Side chains at the interface between a nanobody and an ArsR-type protein

The target, an HTH arsR-type domain-containing protein from Alphaproteobacteria: MDNITAIAALAALAQSTRLETFRLLVRHEPDGVPAGELARLLDVPQNTMSAHLATLSRAGLVTSERQSRSIIYRADLTACET

The starting nanobody (VHH): EVQLVESGGGLVQPGGSLRLSCAASGFPSSIIFAAWFRQAPGKEREFVAESFMTNPPEYGASVVGRFTMSRDDSKNTVYLQMNSLRAEDTAVYYCAALLIYYSGGAGGYWGQGTLVTVSS

Computed backbone of the complex, before any changes:
């Protein structure tokens, strides 16, 4: 088991924009949400949103998939069972 | 091995109530985020409710005002109180949770589901 993973997960969710991003992604299962749409819904700049999504991804809380010209993000509630 | 086990489903008349439970077992852990989803036959999985730690729960539009989510940390269990049930609430209800282990890891899990049937 990885102590960094637990600390990273807690730290990733301990910021309001990142918590709301994760909650929005949970609400949109199984479809996910484009990164640009997340930035728009949460009223934050795209580069700020990208930094937050990177933090969530490093903690294993979200995954992404390129669909055409968009990157779609989804909550990763079961990293080993999705 | 960690498991989430849903229970409390069953057959109920319209207007009735049920309380679902989702208990985490296996390794010593704490639930820091939990969500309920449901899936009716032939439909996509739909968000029902979620709770992050001590923050107020949030609910899907179709259930707000009728369903209440709660938790009992001493039992490592989350609940979904379903009131004023309707035929369209018929579905398999799934619990999902993000757990932190006392050993220092974290993981996300889904339960196997519990069937709720609201018979008109």
């Amino acid at each position: 088991m990885d102590n960094i993973t637990a600390i990273a997960a807690l730290a990733a969710l301990a910021q309001s924009t990142r918590l709301e991003t994760f909650r929005l992604l949970v609400r949109h299962e199984p479809d996910g949400v484009p990164a640009g749409e997340l930035a728009r819904l949460l009223d934050v700049p795209q580069n700020t949103m990208s930094a937050h999504l990177a933090t969530l991804s490093r903690a294993g809380l979200v995954t992404s998939e390129r669909q055409s010209r968009s990157i779609i993000y989804r909550a990763d509630l079961t990293a080993c069972e999705t | 091995e960690v498991q989430l086990v849903e229970s409390g489903g069953g057959l109920v008349q319209p207007g009735g109530s049920l309380r679902l439970s989702c208990a985490a077992s296996g390794f010593p852990s704490s639930i820091i985020f939990a969500a309920w989803f449901r899936q009716a036959p032939g439909k996509e999985r739909e968000f029902v409710a979620e709770s992050f730690m001590t923050n107020p729960p949030e609910y899907g539009a179709s259930v707000v005002g009728r369903f209440t989510m709660s938790r009992d940390d001493s039992k490592n269990t989350v609940y979904l109180q379903m009131n004023s049930l309707r035929a369209e609430d018929t579905a398999v209800y799934y619990c999902a949770a993000l757990l932190i282990y006392y050993s220092g890891g974290a993981g996300g899990y889904w339960g196997q589901g519990t069937l709720v049937t609201v018979s008109s």

The site combines a helical surface of the target, including F22, R23, V26 and R27, with loops around I4, E29 and D76 to E81. The binder lays F33, F37 and F47 against target V26, pairs E50 and E58 with target R23, and runs its CDR3 backbone along target L77. Numbering is sequential along each chain and follows no antibody scheme. All structures and effects on binding here are computed predictions, not measurements.

1. F33→S removes a CDR1 ring that rests on target F22, V26 and L77. This is expected to weaken the complex greatly, and the starting design remains the current lead. The mutant cannot be placed reliably on the target, probably because a small polar serine cannot cover that hydrophobic patch.

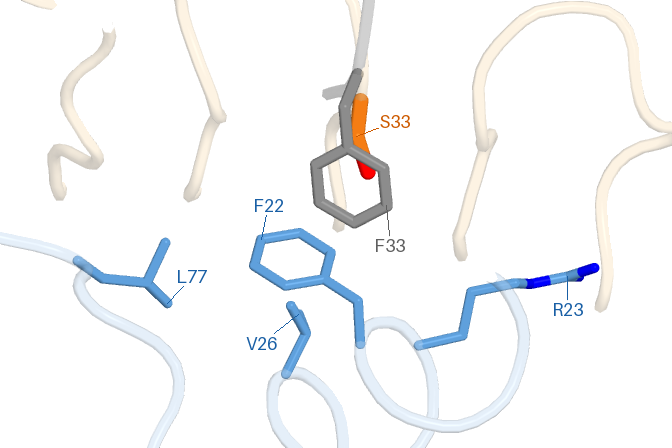
Binder F33→S, with the old side chain gray, the new one orange, and target F22, R23, V26 and L77 blue. Throughout, dashed lines are the polar contacts of just the one model drawn; the discussion ignores those that don't recur across predictions.

2. Y109→D puts an acid in CDR3, where the tyrosine's backbone hydrogen-bonds to that of target L77. The prediction is a binder about as potent as the current lead. The aspartate only grazes target L77 and T78, so the ring seems to contribute little. Mutations that merely tie are not carried forward.

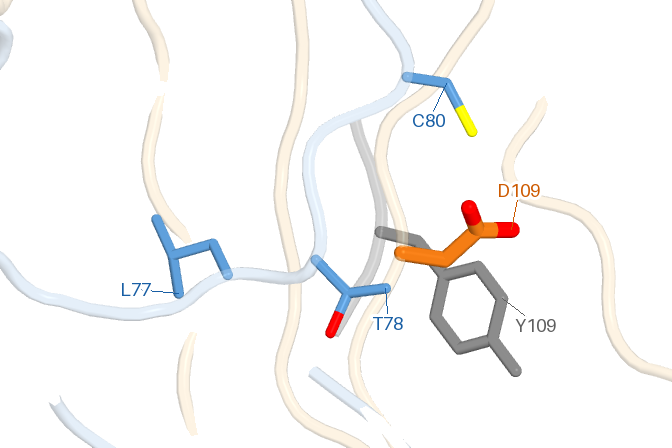
Binder Y109→D with target L77, T78 and C80.

3. Y101→F takes the hydroxyl off a CDR3 residue that has no consistent contact with the target. As modelled, the mutant looks like a wash. The phenylalanine is equally unengaged. Elsewhere, binder F37 and W110 gain contacts with target L77, and binder A106 with target I4, without evident benefit.

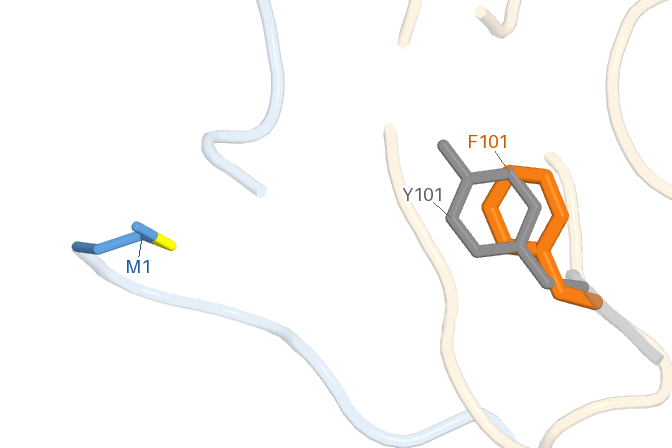
Binder Y101→F with target M1.

4. G104→Y adds a large ring to a CDR3 glycine that shares a backbone hydrogen bond with target A6. The computed effect on binding is a probable draw. The tyrosine lacks that bond and just brushes target N3 and I4, which suggests that this part of the loop can rearrange cheaply.

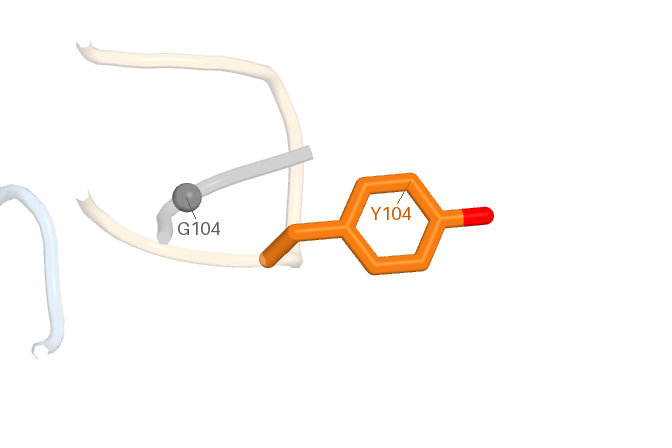
Binder G104→Y, with the old binder overlaid on the new pose and no target residue near enough to draw.

5. G108→L replaces another CDR3 glycine, this one bonded backbone to backbone with target L77. The prediction calls it worse, and no dependable binding arrangement emerges. My reading is that the two main chains run too close here to admit a leucine.

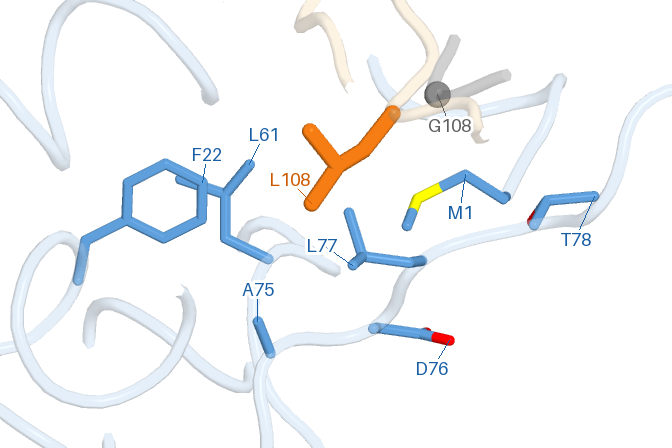
Binder G108→L with target F22, L61, D76, L77 and T78.

6. E50→L makes a CDR2 position hydrophobic, removing a glutamate that lies against target R23 and forms a salt bridge with it. Placed in the current lead, it shifts predicted binding unfavorably. The mutant's position on the target is uncertain, so I can only infer that leucine gives up the charge pair without fitting well enough to compensate.

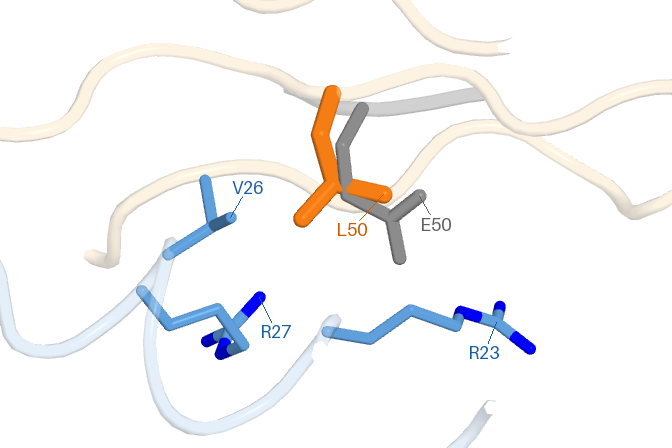
Binder E50→L with target R23, V26 and R27.

7. A106→Y enlarges a CDR3 alanine that only skims target T5, A6 and A9. It is expected to strengthen the complex, and this mutant becomes the current lead. The tyrosine settles against target I4, A6, A9 and A79 and hydrogen-bonds to the backbone of target A59. It probably fills vacant nonpolar space while satisfying its hydroxyl. Elsewhere, binder F37 trades target V26 for L77, binder A96 also reaches L77, and binder L98 meets target F22.

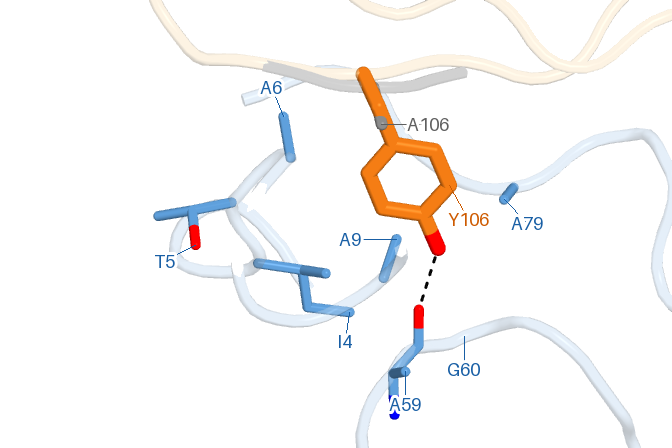
Binder A106→Y with target I4, A6, A9, A59 and A79.

8. G105→W puts an indole on the neighboring glycine, which is in glancing contact with target A6 and T82. In the model, this leaves the binder about as potent as the current lead. The tryptophan does lean on target T5, but covering a small polar loop residue may be worth little.

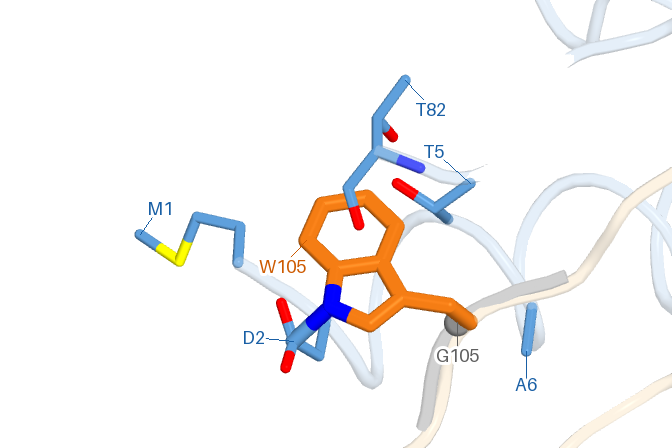
Binder G105→W with target M1, D2, T5, A6 and T82.

9. G108→V puts a branched side chain on a glycine whose backbone, in the current lead, pairs with that of target A79. Frankly, the modelled mutant looks like a long step backward. It finds no convincing position on the target. As with leucine, crowding is the likely cause, and valine carries its bulk right beside the main chain.

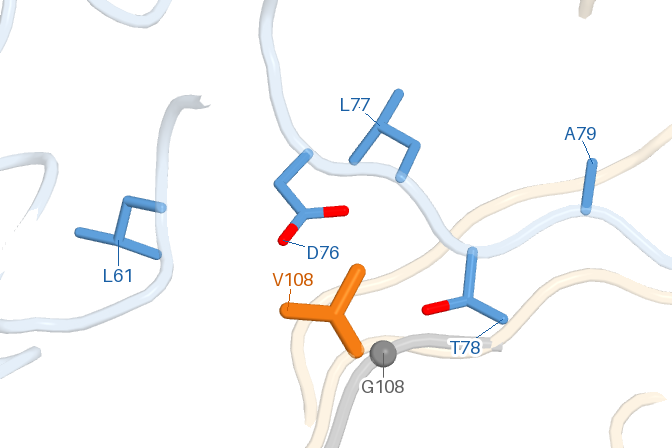
Binder G108→V with target L61 and D76 to A79.

10. E50→M substitutes a flexible, neutral chain for the glutamate, which now touches target V26 as well as its salt-bridge partner R23. The computed result is a probable improvement, and the current lead now carries Y106 and M50. Methionine still lies against target R23 and V26, although the salt bridge goes, as do binder P56's backbone hydrogen bond to R23 and binder E58's packing against it. An unbranched chain may suit the valine and the arginine's aliphatic stem in a way leucine does not, though leucine was tried before Y106 was present.

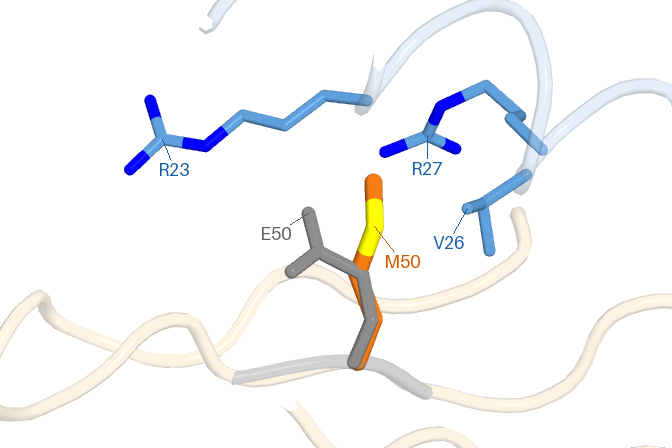
Binder E50→M with target R23, V26 and R27.

11. Y109→Q replaces a tyrosine that now rests on target A79 while keeping its backbone bond to target L77. The predicted verdict is no real difference. Glutamine makes a backbone bond with target T78 instead, which again suggests that the side chain matters little here.

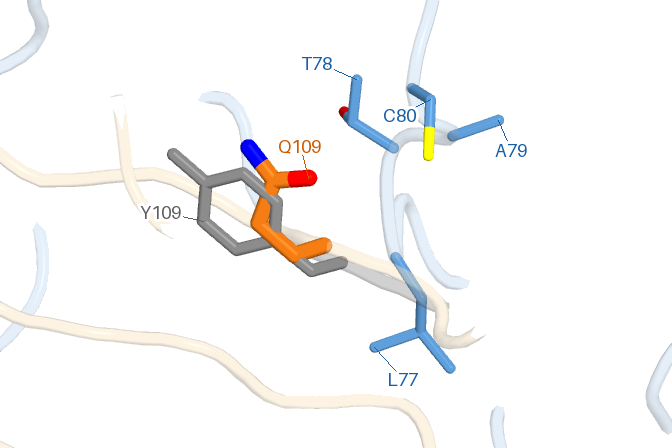
Binder Y109→Q with target L77 to C80.

12. M50→I exchanges the methionine lying across target R23 and V26 for a β-branched residue of similar size. In the current lead, this shifts predicted binding sharply for the worse. There is no trustworthy complex to inspect, but both residues are hydrophobic, so shape is the likely difference.

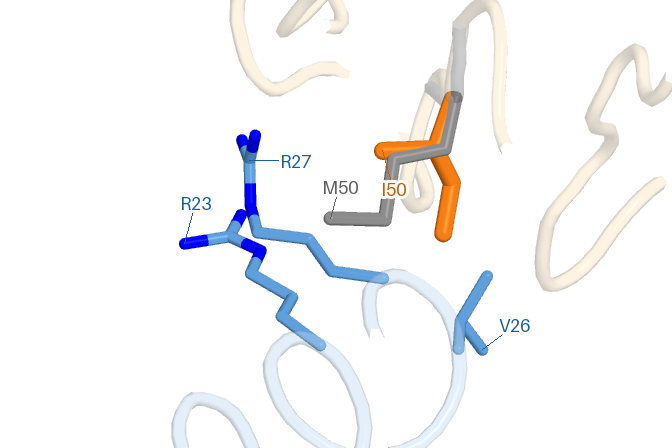
Binder M50→I, overlaid on the earlier design's pose, with target R23, V26 and R27.

13. M50→V offers the same target residues, R23 and V26, a shorter branched chain. The complex is expected to be much weaker, and again the binder has no well-defined placement. Valine presumably shares isoleucine's awkward branching and has even less reach.

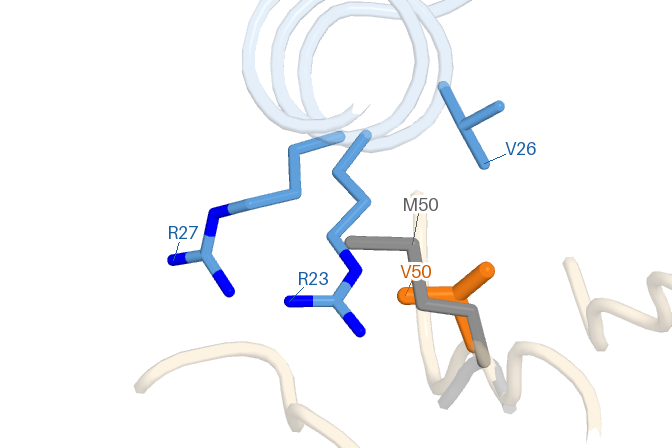
Binder M50→V with target R23, V26 and R27.

14. M50→A cuts the side chain touching target R23 and V26 back to a methyl. The prediction is a less potent binder than the current lead. Alanine hardly reaches V26, binder E58 loses its salt bridges to target R23 and R27, and binder L98 comes off target L77. The setback is milder than with isoleucine or valine, so a gap may cost less here than an ill-fitting branch.

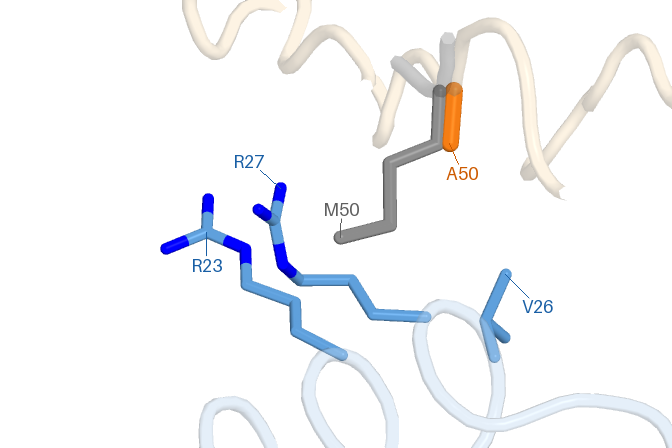
Binder M50→A with target R23, V26 and R27.

15. G108→S adds a small polar side chain to the glycine bonded to the backbone of target A79. This mutant looks like a wash in the model. Serine hydrogen-bonds to the backbone of target L77, T78 and A79 and sits against L77. Meanwhile, binder F33 and L98 lose their packing with L77, and binder Y109 loses its backbone bond to it. Serine seems small enough to fit, with gains and losses that roughly cancel.

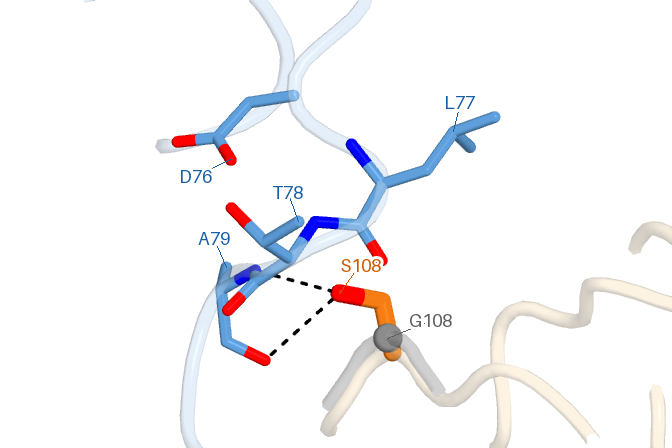
Binder G108→S with target D76 to A79.

16. N55→E places a negative charge on a CDR2 residue at the fringe of target L19 and R23. The modelled effect on binding is a probable improvement, and E55 joins M50 and Y106 in the current lead. The glutamate makes only marginal contact with R23, so direct contacts do not explain the gain. Longer-range attraction to the arginine is one possibility.

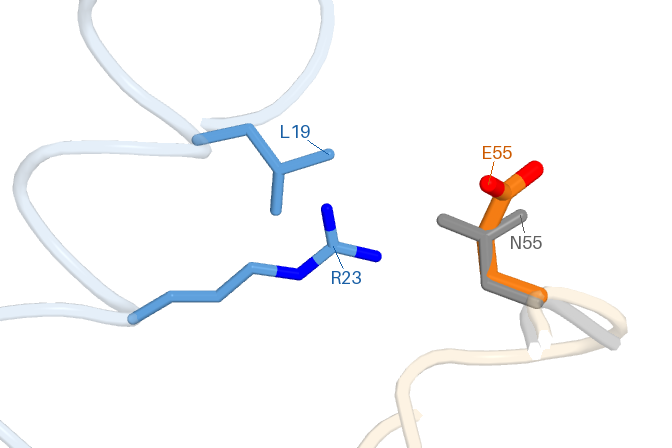
Binder N55→E with target L19 and R23.

17. S29→A removes a hydroxyl from a CDR1 residue with no lasting hold on the target. The prediction calls it even. Alanine stays out of the interface too, which is probably why the change goes unnoticed.

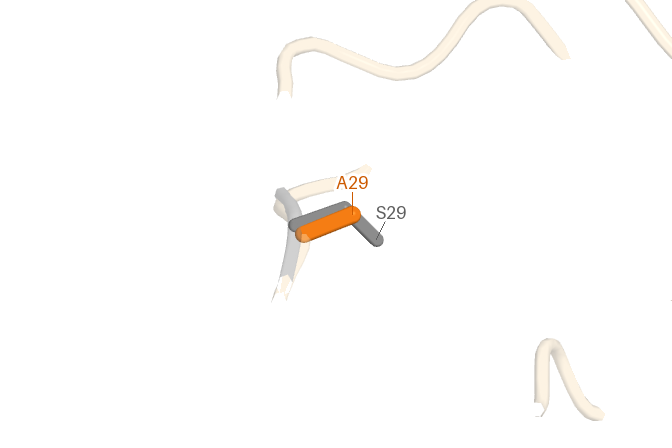
Binder S29→A, with no target residue near enough to draw.

18. I100→A trims a CDR3 isoleucine that sits against target A6. Placed in the current lead, it leaves predicted binding about where it was. Alanine keeps only a faint contact with A6, so that bit of packing appears dispensable.

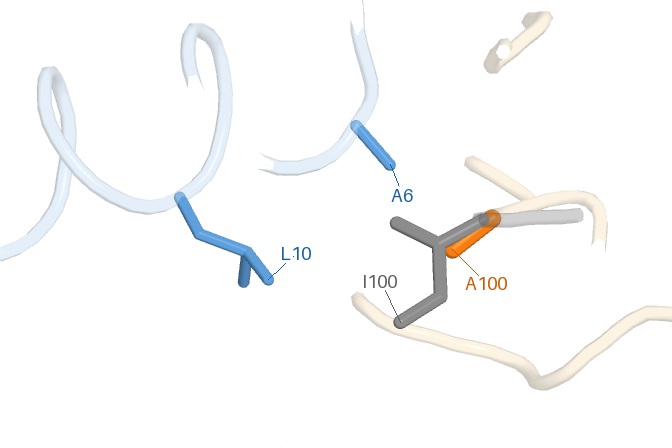
Binder I100→A with target A6 and L10.

19. G108→M puts a long, unbranched chain on the glycine, which by now only lightly contacts target L77, A79 and C80. It is expected to weaken the complex severely. Methionine lies against target L77 and T78 and forms a backbone bond with C80, while binder M50, E55 and W110 gain packing on target R27, R23 and A79, respectively. However, binder F33 and A96 lose target L77, and binder L98 loses target F22. The added bulk probably disrupts central hydrophobic packing that the new contacts cannot replace.

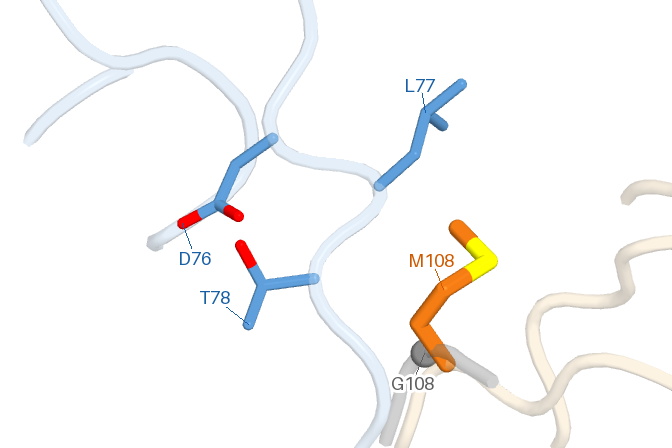
Binder G108→M with target D76, L77 and T78.

The best design overall carries E50→M, N55→E and A106→Y. It is predicted to bind far better than the starting nanobody, and its interface is modelled with confidence.

Its sequence: EVQLVESGGGLVQPGGSLRLSCAASGFPSSIIFAAWFRQAPGKEREFVAMSFMTEPPEYGASVVGRFTMSRDDSKNTVYLQMNSLRAEDTAVYYCAALLIYYSGGYGGYWGQGTLVTVSS

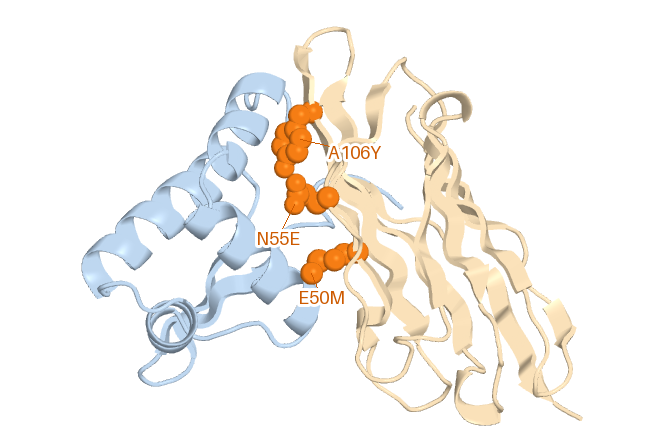
The final complex, with the target pale blue, the binder pale orange and the side chains changed by E50→M, N55→E and A106→Y as orange spheres.

For this target, the predictions favor a binder that covers F22, V26 and L77 with hydrophobic side chains. Binder F33 touches all of these and does badly as serine. Binder F37, F47, A96, L98 and W110 surround the same patch, and F52 covers target L13 and L19, though none of these is tested by mutation. At binder position 106, tyrosine is favored over alanine, and in the final model it lies against target I4, A9 and L61.

Around target R23 and R27, the predictions favor flexible packing with acids nearby. Methionine is the best residue tried at binder position 50, glutamate is preferred to asparagine at 55, and E58 supplies the salt bridges. Further along, binder R45 pairs with target E29.

The models argue against leucine, isoleucine, valine or alanine at binder position 50. They also argue against bulk at 108, where glycine and serine are tolerated but leucine, valine and methionine are not. Binder positions 29, 100, 101, 104, 105 and 109 appear indifferent to the substitutions tried. Extra contacts alone do not ensure better predicted binding, particularly when they cost the existing packing on target F22 and L77.